A binder for this site on osmotically inducible protein OsmC has to deal with a mostly helical surface where acidic and basic side chains lie right beside hydrophobic ones. Covering the nonpolar patches means taking water away from nearby charges, which is costly unless they find new partners. None of the binders here has been made or assayed, and all structures and outcomes are computed.

The target sequence is: MHAPADANGGTPMDYLLAGVAGCTAIDVIGILQKKRQNVVGLEVQIHGTQAETAPNVFTKAHITYIVRGENISPAAVEQAIELSETKYCSASIMFQRSGTQVTTEYRIEETAPAGAAL

The starting antibody Fv is: VH: EVQLVESGGGLVQPGGSLKLSCAASGFTISDDMINWVRQAPGKGLEWVARIFYFRGIVDTYYADSVKDRFTISRDDSKNTAYLQMNNLKTEDTAVYYCARDPFGSPYSEFYWGQGTLVTVSS VL: QTVVTQEPSLTVSPGGTVTLTCGSSTGAVSDSGDANWVQQKPGQAPRGLIGSTKNKISGTPARFSGSLLGGKAALTLSGVQPEDEAEYYCLLEVKMLLVFGGGTKLTVL

This is the structural model for those sequences.
Amino acid sequence: MHAPADANGGTPMDYLLAGVAGCTAIDVIGILQKKRQNVVGLEVQIHGTQAETAPNVFTKAHITYIVRGENISPAAVEQAIELSETKYCSASIMFQRSGTQVTTEYRIEETAPAGAAL
Amino acid sequence: EVQLVESGGGLVQPGGSLKLSCAASGFTISDDMINWVRQAPGKGLEWVARIFYFRGIVDTYYADSVKDRFTISRDDSKNTAYLQMNNLKTEDTAVYYCARDPFGSPYSEFYWGQGTLVTVSS
Amino acid sequence: QTVVTQEPSLTVSPGGTVTLTCGSSTGAVSDSGDANWVQQKPGQAPRGLIGSTKNKISGTPARFSGSLLGGKAALTLSGVQPEDEAEYYCLLEVKMLLVFGGGTKLTVL
């Protein structure tokens, strides 16, 4: 999970984004495991855009999933993200229902076979 | 060691109801996905429903052919899954199998019970 | 509404090689590990053979292998034995829903 923060730590709004990233990371890992994908790592990056006027609510959030593993299927990743964003991730769904436009993208980083039999 | 034993099948009239049971032993039912699969006489296999625990939620999925008529459930204290079948139709006549699909294994295996016969006829 | 398509029947001589295929109406079968292969002999409960597209289940004879072929899942039997005469079902998982193919009746002559 990766959420932006300043040099002295995050703002309260940054922790809301970190909560979304953590929530969807757990969903995506669990779903990929159910789909029998050999995942060795997942990084989730999130960028939020706030309204220009007080109370400066989030209007957009963009989530990038970086999936590391062996023979990872793009279709499995897409299904995992869709299920997280539409059914399982309470935090992202709360953002969506509040009017925040949530968008997603992913990339797959293939690894060399990690040790025998994982 | 793993066993799934289906029960509760029988003869029922169209529009009637039945509740099937799937008693599990050799594993904890809440750790895995449990499926109901049926096979009409002389026909192929058809998936019916599944139940599993994910992130603090018991979640269910259904085939379109049984949606709103069938309900899958479980009782973790009895290590048993159920299929409540309402408004039964002659097309629901089948052997009903309970099948286990383990979570989190890259080599997961469906393990099948021996089935219970449901006959829907006047 | 995903439809899973298999050859209705295939015939192979003992010792021969045969490949059963499993296609999806919604596009190519992906390398997501979605495909499972199940064997059923007359009067018996189904038996799992291959999970996650390629992984042999414990007790599956070495002559069975799973793969992807031209956008379809494939089950290949090399060195077919008379006891392999059975019905073979493909099962695909899409967004937590499961869909069986119609089954392939394999005859060994």
């Amino acid at each position: 999970m990766h959420a932006p923060a300043d040099a002295n730590g995050g703002t309260p709004m940054d922790y809301l984004l970190a909560g979304v990233a953590g929530c969807t990371a757990i969903d995506v890992i669990g779903i990929l495991q159910k789909k029998r994908q050999n995942v060795v790592g997942l990084e989730v990056q999130i960028h939020g855009t706030q309204a220009e006027t007080a109370p400066n609510v989030f209007t957009k959030a963009h989530i990038t999933y970086i999936v590391r593993g062996e023979n990872i299927s793009p279709a499995a990743v897409e299904q995992a993200i869709e299920l997280s964003e539409t059914k399982y991730c309470s935090a992202s769904i709360m953002f969506q229902r509040s009017g925040t436009q949530v968008t997603t993208e992913y990339r797959i980083e293939e690894t060399a076979p990690a040790g025998a039999a994982l | 060691e793993v066993q799934l034993v289906e029960s509760g099948g029988g003869l029922v009239q169209p529009g009637g109801s039945l509740k099937l049971s799937c008693a599990a032993s050799g594993f904890t039912i809440s750790d895995d996905m449990i499926n109901w699969v049926r096979q009409a006489p002389g026909k192929g296999l058809e998936w019916v429903a599944r139940i599993f625990y994910f992130r603090g939620i018991v979640d269910t999925y259904y085939a379109d052919s049984v949606k709103d008529r069938f309900t899958i459930s479980r009782d973790d204290s009895k290590n048993t899954a159920y299929l409540q079948m309402n408004n039964l139709k002659t097309e629901d006549t089948a052997v009903y199998y309970c099948a286990r699909d383990p979570f989190g294994s890259p080599y997961s295996e469906f393990y099948w019970g021996q089935g219970t016969l449901v006959t829907v006829s006047s | 509404q995903t439809v899973v398509t298999q050859e209705p029947s295939l015939t192979v001589s003992p010792g021969g090689t045969v490949t059963l295929t499993c296609g999806s109406s919604t596009g190519a079968v992906s390398d997501s590990g979605d495909a499972n292969w199940v064997q059923q002999k007359p009067g018996q409960a189904p038996r799992g053979l291959i999970g996650s597209t390629k992984n042999k289940i414990s007790g599956t004879p070495a002559r069975f292998s799973g793969s992807l072929l031209g956008g379809k899942a494939a089950l290949t039997l090399s060195g077919v034995q008379p006891e392999d005469e059975a019905e073979y079902y493909c099962l695909l998982e899409v967004k937590m829903l499961l869909v069986f193919g119609g089954g392939t009746k394999l005859t060994v002559l």

Numbering is sequential along each chain. Binder residues carry VH or VL, and residues without a prefix belong to the target.

The starting model, our first reference, leans on CDR-H2. VH Phe54 lies against Asp27, Gly30, Ile31, Lys34 and Tyr88, and VH Phe52 also rests on Lys34. Around them, VH Arg55 pairs with Asp27, while VH Asp59 and the framework residue VH Tyr61 engage Lys87 and Tyr88. From CDR-L3, VL Lys95 pairs with Glu82 and VL Met96 touches Leu83.

Changing VH phenylalanine 54 to tyrosine is likely to be detrimental to binding, relative to the reference. The only addition is a hydroxyl, yet the variant cannot be placed reliably on the target. The patch around Gly30 and Ile31 may offer neither room nor a partner for that polar group.

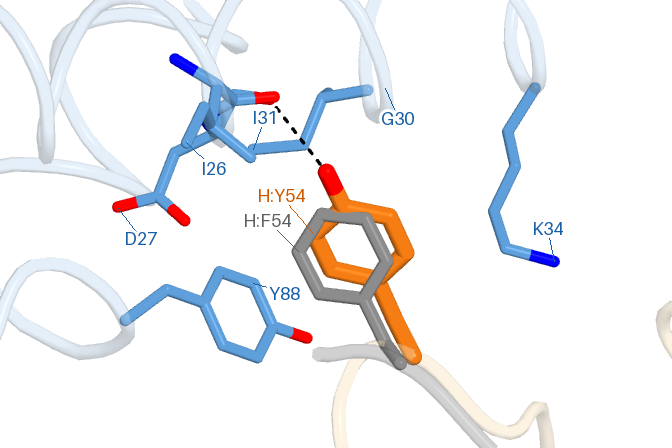
VH phenylalanine 54 to tyrosine, with the old side chain in gray, the new one in orange, and target residues including Gly30, Ile31 and Tyr88 in blue. Here and below, any dashes link polar atoms that lie close in one sampled model; some don't hold up in repeat predictions, and the text doesn't count them.

With VH phenylalanine 54 to leucine, VH aspartate 59 to proline and VH phenylalanine 103 to tyrosine, predicted affinity moves downward. Leucine gives up the flat ring, and proline cannot reproduce the salt bridge to Lys87 or the hydrogen bond to Tyr88. VH Phe103, in CDR-H3, only grazes Lys34 in the reference. No dependable pose emerges, and the blame cannot be divided.

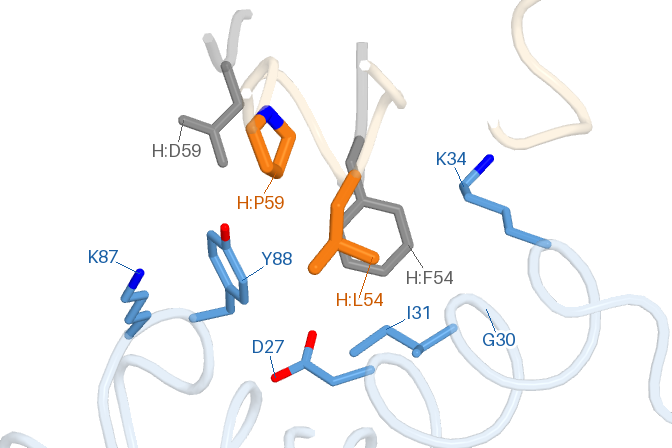
VH phenylalanine 54 to leucine and VH aspartate 59 to proline, with Ile31, Lys34, Lys87 and Tyr88.

It would seem from the modelling that VH aspartate 59 to leucine with VH phenylalanine 103 to aspartate leaves affinity much lower. Leucine resembles aspartate in shape but offers Lys87 and Tyr88 nothing polar. A new acid near Lys34 might in principle compensate, but the variant finds no settled pose.

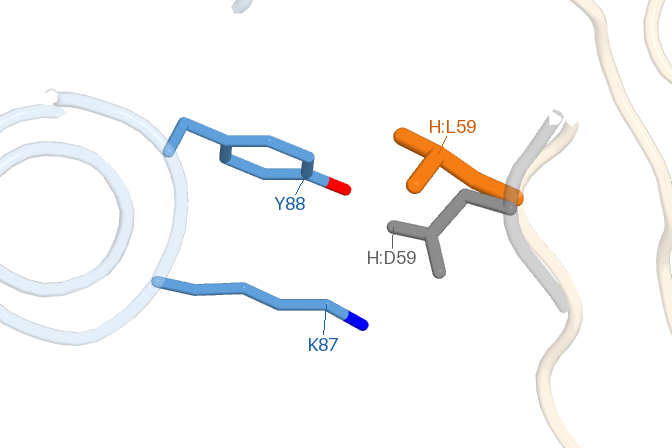
VH aspartate 59 to leucine, laid onto the reference pose beside Lys87 and Tyr88.

For VH arginine 55 to serine, the computed call on binding is unfavorable. The arginine lies against Ile26 and forms a salt bridge with Asp27. Serine is short and neutral, so it probably does neither job, although its placement is uncertain.

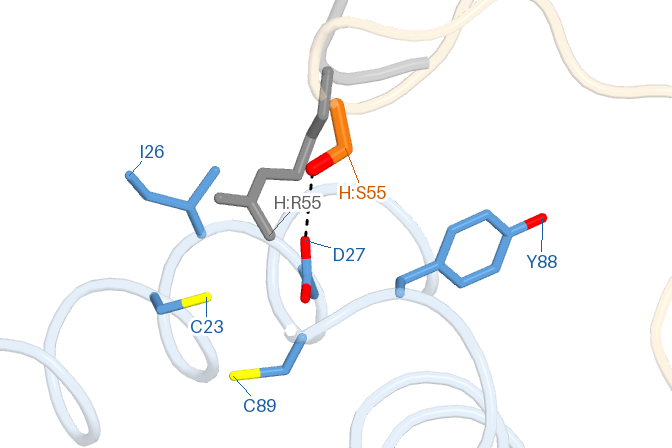
VH arginine 55 to serine, near Cys23, Ile26 and Asp27.

VH aspartate 59 to glutamate together with VL glycine 33 to alanine appears detrimental to predicted binding. Glutamate keeps the charge but adds a methylene, which could misalign the carboxylate with Lys87 and Tyr88. VL Gly33 has no stable target contact, but a methyl there could alter CDR-L1, and the uncertain pose cannot separate these explanations.

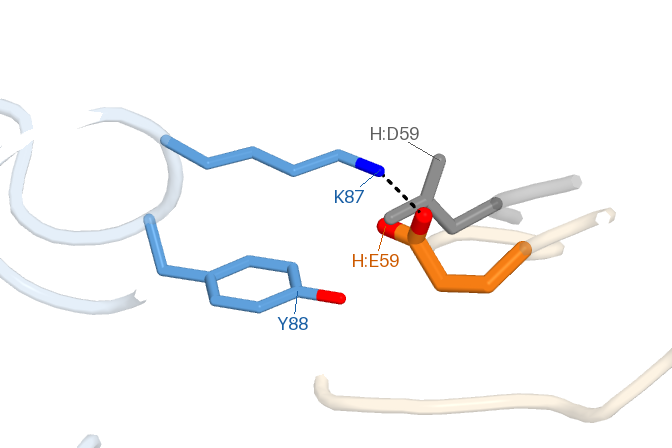
VH aspartate 59 to glutamate, with Lys87 and Tyr88.

In this binder, VH aspartate 59 to phenylalanine sharply reduces predicted binding. Here the position is changed alone, and the complex is no longer well defined. The likely reason is that a bulky, uncharged ring deprives Lys87 of its counterion and Tyr88 of a hydrogen-bond partner.

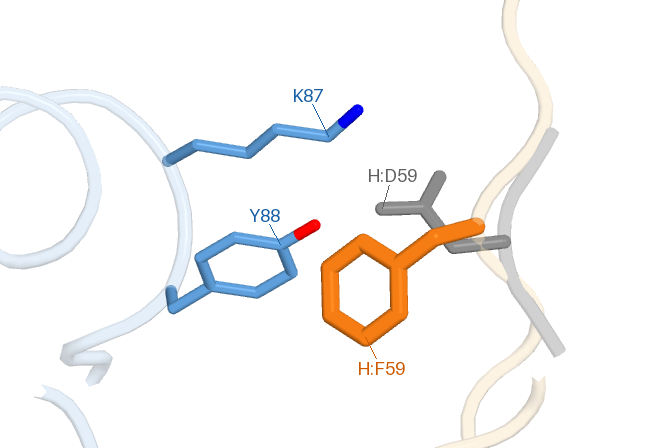
VH aspartate 59 to phenylalanine, superposed on the reference pose with Lys87 and Tyr88.

Combining VH glycine 104 to aspartate, VL alanine 35 to valine and VL asparagine 55 to histidine is likely to benefit binding. None of these positions holds a steady target contact, before or after. Elsewhere, however, VH Pro102 and VH Ser105 gain backbone hydrogen bonds with Arg36, in a target loop, and VH Asp59 settles against Tyr88. That suggests an indirect adjustment of CDR-H3, though no single edit can be credited. This variant becomes the reference.

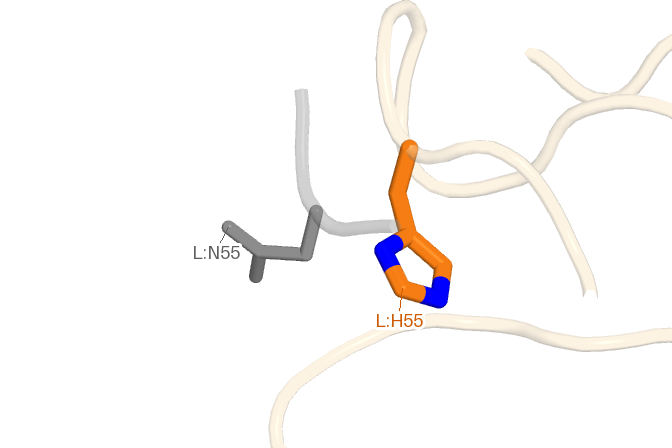
VL asparagine 55 to histidine, with no target residue near enough to draw.

Under VH phenylalanine 54 to tyrosine, VL serine 32 to leucine and VL glutamate 93 to tyrosine, modelled affinity falls steeply. The first edit is already unfavorable alone. The others add bulk where VL Ser32 makes a backbone hydrogen bond with Gln37 and VL Glu93 brushes Lys35 and Gln79. They may deepen the loss, but there is no trustworthy pose to show how.

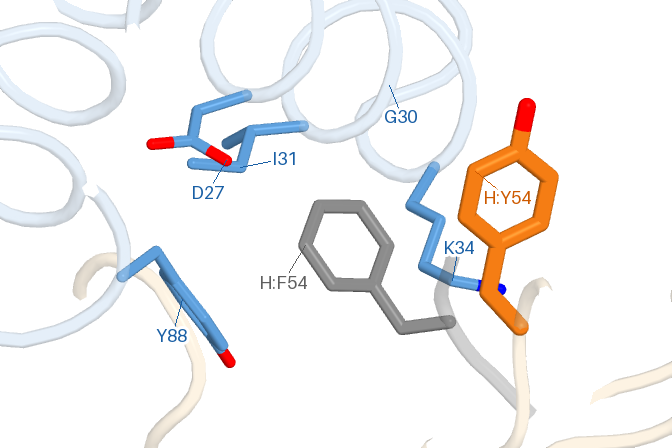
VH phenylalanine 54 to tyrosine, laid onto the reference pose among Asp27, Gly30, Ile31 and Tyr88.

VH phenylalanine 54 to asparagine with VL lysine 95 to aspartate would seem to leave predicted affinity far lower. Asparagine puts a small polar amide where the ring covers Gly30 and Ile31. VL Lys95 runs along Gln79, Glu82 and Leu83, and aspartate would turn its attraction to Glu82 into repulsion. Either change could explain why the variant fails to dock convincingly.

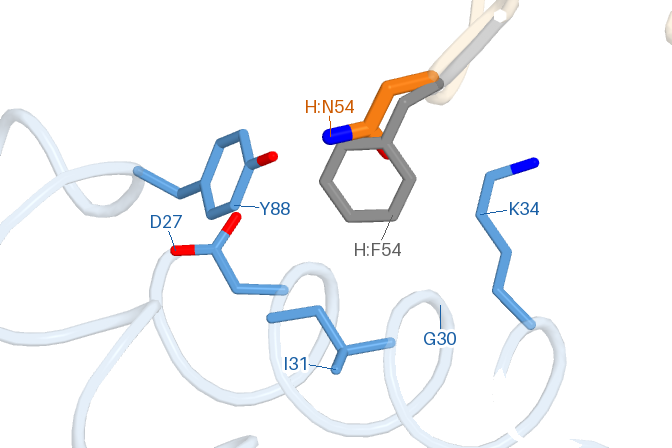
VH phenylalanine 54 to asparagine, overlaid on the reference pose with Gly30, Ile31 and Tyr88.

For VH aspartate 59 to valine, VH proline 106 to asparagine and VL glutamate 93 to tyrosine, the prediction is strongly unfavorable. The carboxylate serving Lys87 and Tyr88 is gone again. Losing a proline at the edge of Arg36 may also loosen CDR-H3, and the tyrosine removes an acid near Lys35. The new contacts cannot be read with confidence.

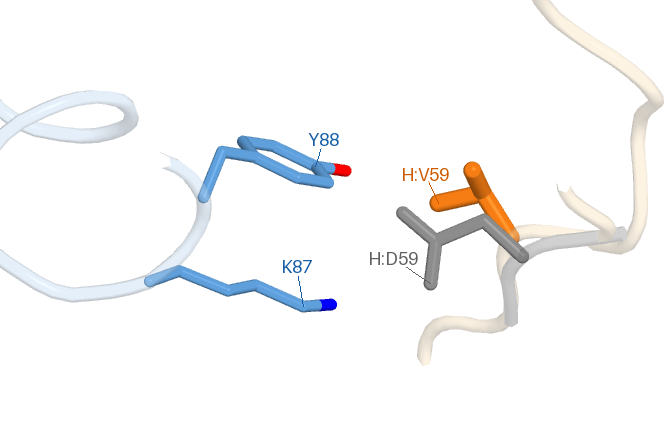
VH aspartate 59 to valine, placed on the reference pose next to Lys87 and Tyr88.

VH phenylalanine 103 to valine appears detrimental to binding in the model. The ring rests on Lys34, whereas valine only skims Lys34 and Arg36. The backbone hydrogen bond between VH Tyr53 and Lys34 also goes, as does the packing of VH Tyr61 on Lys87 and VL Lys95 on Glu82. The large ring therefore seems to help seat the whole Fv.

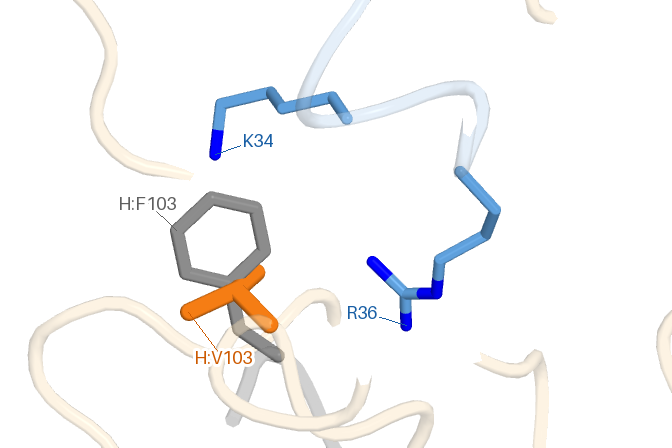
VH phenylalanine 103 to valine, with Lys34 and Arg36.

In this binder, VL methionine 96 to leucine boosts predicted binding. In the current reference the methionine lies against Ile31 and Lys34, while leucine sits on Leu83 instead. Leucine is also hydrophobic but has fewer rotatable bonds, so it may fit here at a lower cost in flexibility. The edit is carried forward.

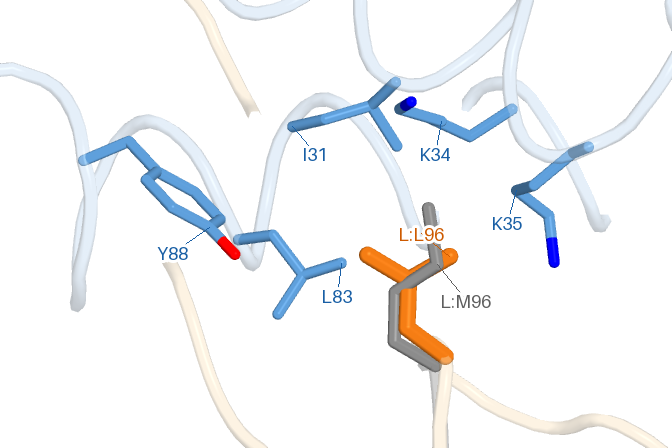
VL methionine 96 to leucine, among Ile31, Lys34 and Leu83.

Relative to this new reference, VH tyrosine 53 to serine with VL serine 32 to alanine is likely to harm binding. VH Ser53 keeps the backbone hydrogen bond with Lys34. VL Ala32 trades the one with Gln37 for packing against Ala75 and Ala76, and VH Phe54 gains contact with Lys34. These contacts do not clearly explain the loss; perhaps the tyrosine ring supports CDR-H2.

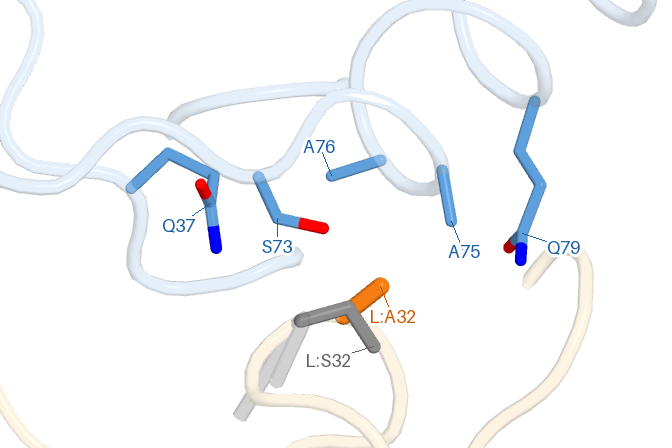
VL serine 32 to alanine, near Gln37, Ala75 and Ala76.

Under VL glycine 33 to histidine and VL lysine 54 to serine, computed affinity moves upward. Neither position contacts the target consistently in either form. Yet VH Phe103 now reaches Gln33, VH Ser108 hydrogen-bonds to Arg36, and the backbone hydrogen bond of VL Ser32 shifts from Gln37 to Lys35. Replacing glycine may restrain CDR-L1, and dropping a positive charge may suit this basic stretch, but neither effect is isolated. Both edits join the reference.

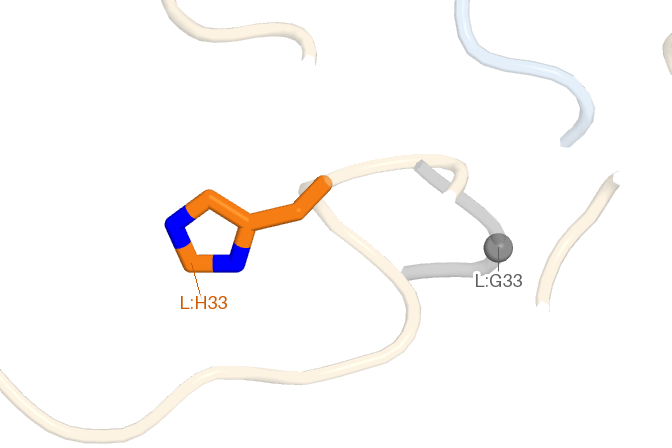
VL glycine 33 to histidine, with the old binder laid onto the new pose and no target residue close enough to show.

It would seem that VH glutamate 109 to tyrosine leaves predicted affinity lower. Neither side chain has a lasting target contact, but Arg36 loses its packing with VH Phe103 and its hydrogen bond with VH Ser108, even as VH Phe54 picks up Lys34. The glutamate may help through loop shape or by keeping negative charge in the neighborhood.

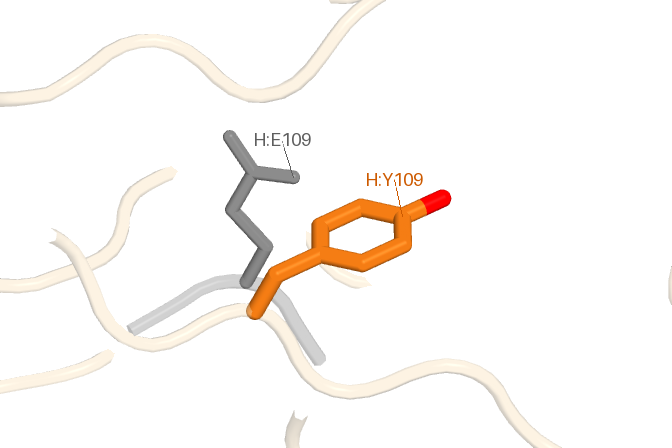
VH glutamate 109 to tyrosine, with no target residue within drawing range.

For VH phenylalanine 103 to isoleucine, VH serine 108 to asparagine and VL aspartate 31 to serine, the computed call is very unfavorable. By now VH Phe103 spans Gln33, Lys34 and Arg36, which isoleucine, like valine, probably cannot cover. Asparagine may disturb the serine's hydrogen bond to Arg36, while VL Asp31 has only a glancing contact with Gln37 to lose. The pose is unresolved, as is each edit's share.

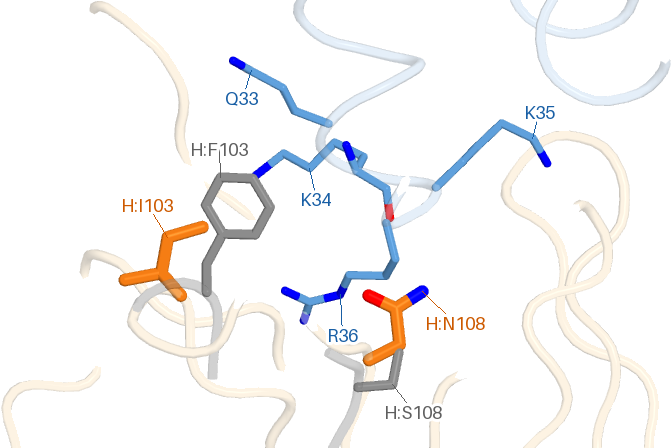
VH phenylalanine 103 to isoleucine and VH serine 108 to asparagine, laid onto the reference pose with Gln33, Lys34, Lys35 and Arg36.

The combination of VH arginine 55 to isoleucine, VL lysine 95 to tyrosine and VL leucine 96 to tyrosine appears highly detrimental to modelled binding. It removes the charges that pair with Asp27 and Glu82 and puts a larger ring where leucine meets Leu83. No reliable complex results, which suggests that these uncharged side chains together cannot replace the salt bridges.

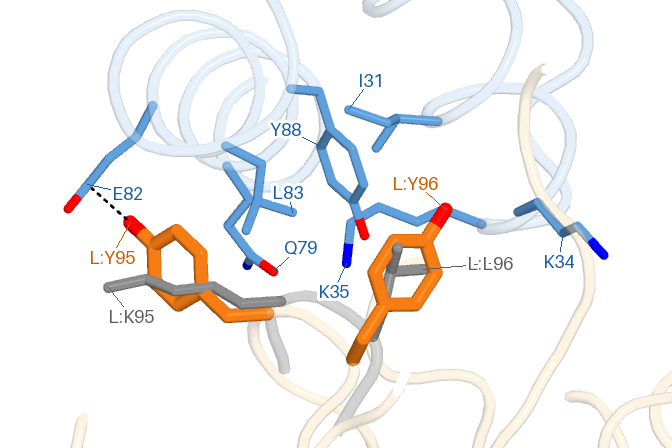
VL lysine 95 to tyrosine and VL leucine 96 to tyrosine, with Ile31, Gln79, Glu82 and Leu83.

The best design thus carries VH Asp104 with VL His33, VL Val35, VL Ser54, VL His55 and VL Leu96. It is predicted to bind far better than the start, and its interface is modelled with confidence.

Its sequence is: VH: EVQLVESGGGLVQPGGSLKLSCAASGFTISDDMINWVRQAPGKGLEWVARIFYFRGIVDTYYADSVKDRFTISRDDSKNTAYLQMNNLKTEDTAVYYCARDPFDSPYSEFYWGQGTLVTVSS VL: QTVVTQEPSLTVSPGGTVTLTCGSSTGAVSDSHDVNWVQQKPGQAPRGLIGSTSHKISGTPARFSGSLLGGKAALTLSGVQPEDEAEYYCLLEVKLLLVFGGGTKLTVL

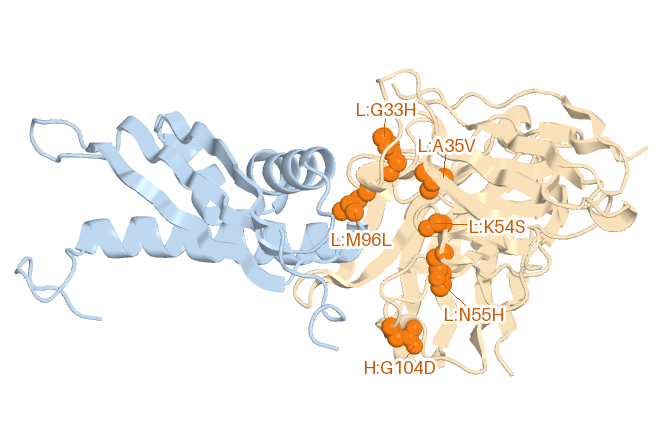
The whole final complex, with the target in pale blue, the binder in pale orange and the side chains that differ from the start as orange spheres.

For this target, the predictions favor hydrophobic contacts surrounded by matched charges. They prefer phenylalanine at VH 54 over Gly30, Ile31 and Tyr88, phenylalanine at VH 103 along Gln33, Lys34 and Arg36, and leucine at VL 96 against Leu83. Long basic side chains at VH 55 and VL 95 answer Asp27 and Glu82, and a short acid at VH 59 serves Lys87 and Tyr88. In the final model VL Glu93 also pairs with Lys35, while CDR-H3 holds Arg36 through hydrogen bonds and a salt bridge from VH Asp101.

The predictions argue against removing the charges that face Asp27 and Lys87, adding polarity at VH 54, shrinking VH 103 or putting tyrosine at VH 109. The case for keeping VL Glu93 and VL Lys95 rests on contacts and combined edits only. Apart from one conservative hydrophobic swap, the predicted gains come from positions without steady target contacts, where edits seem to help the existing loops close around Gln33 to Arg36.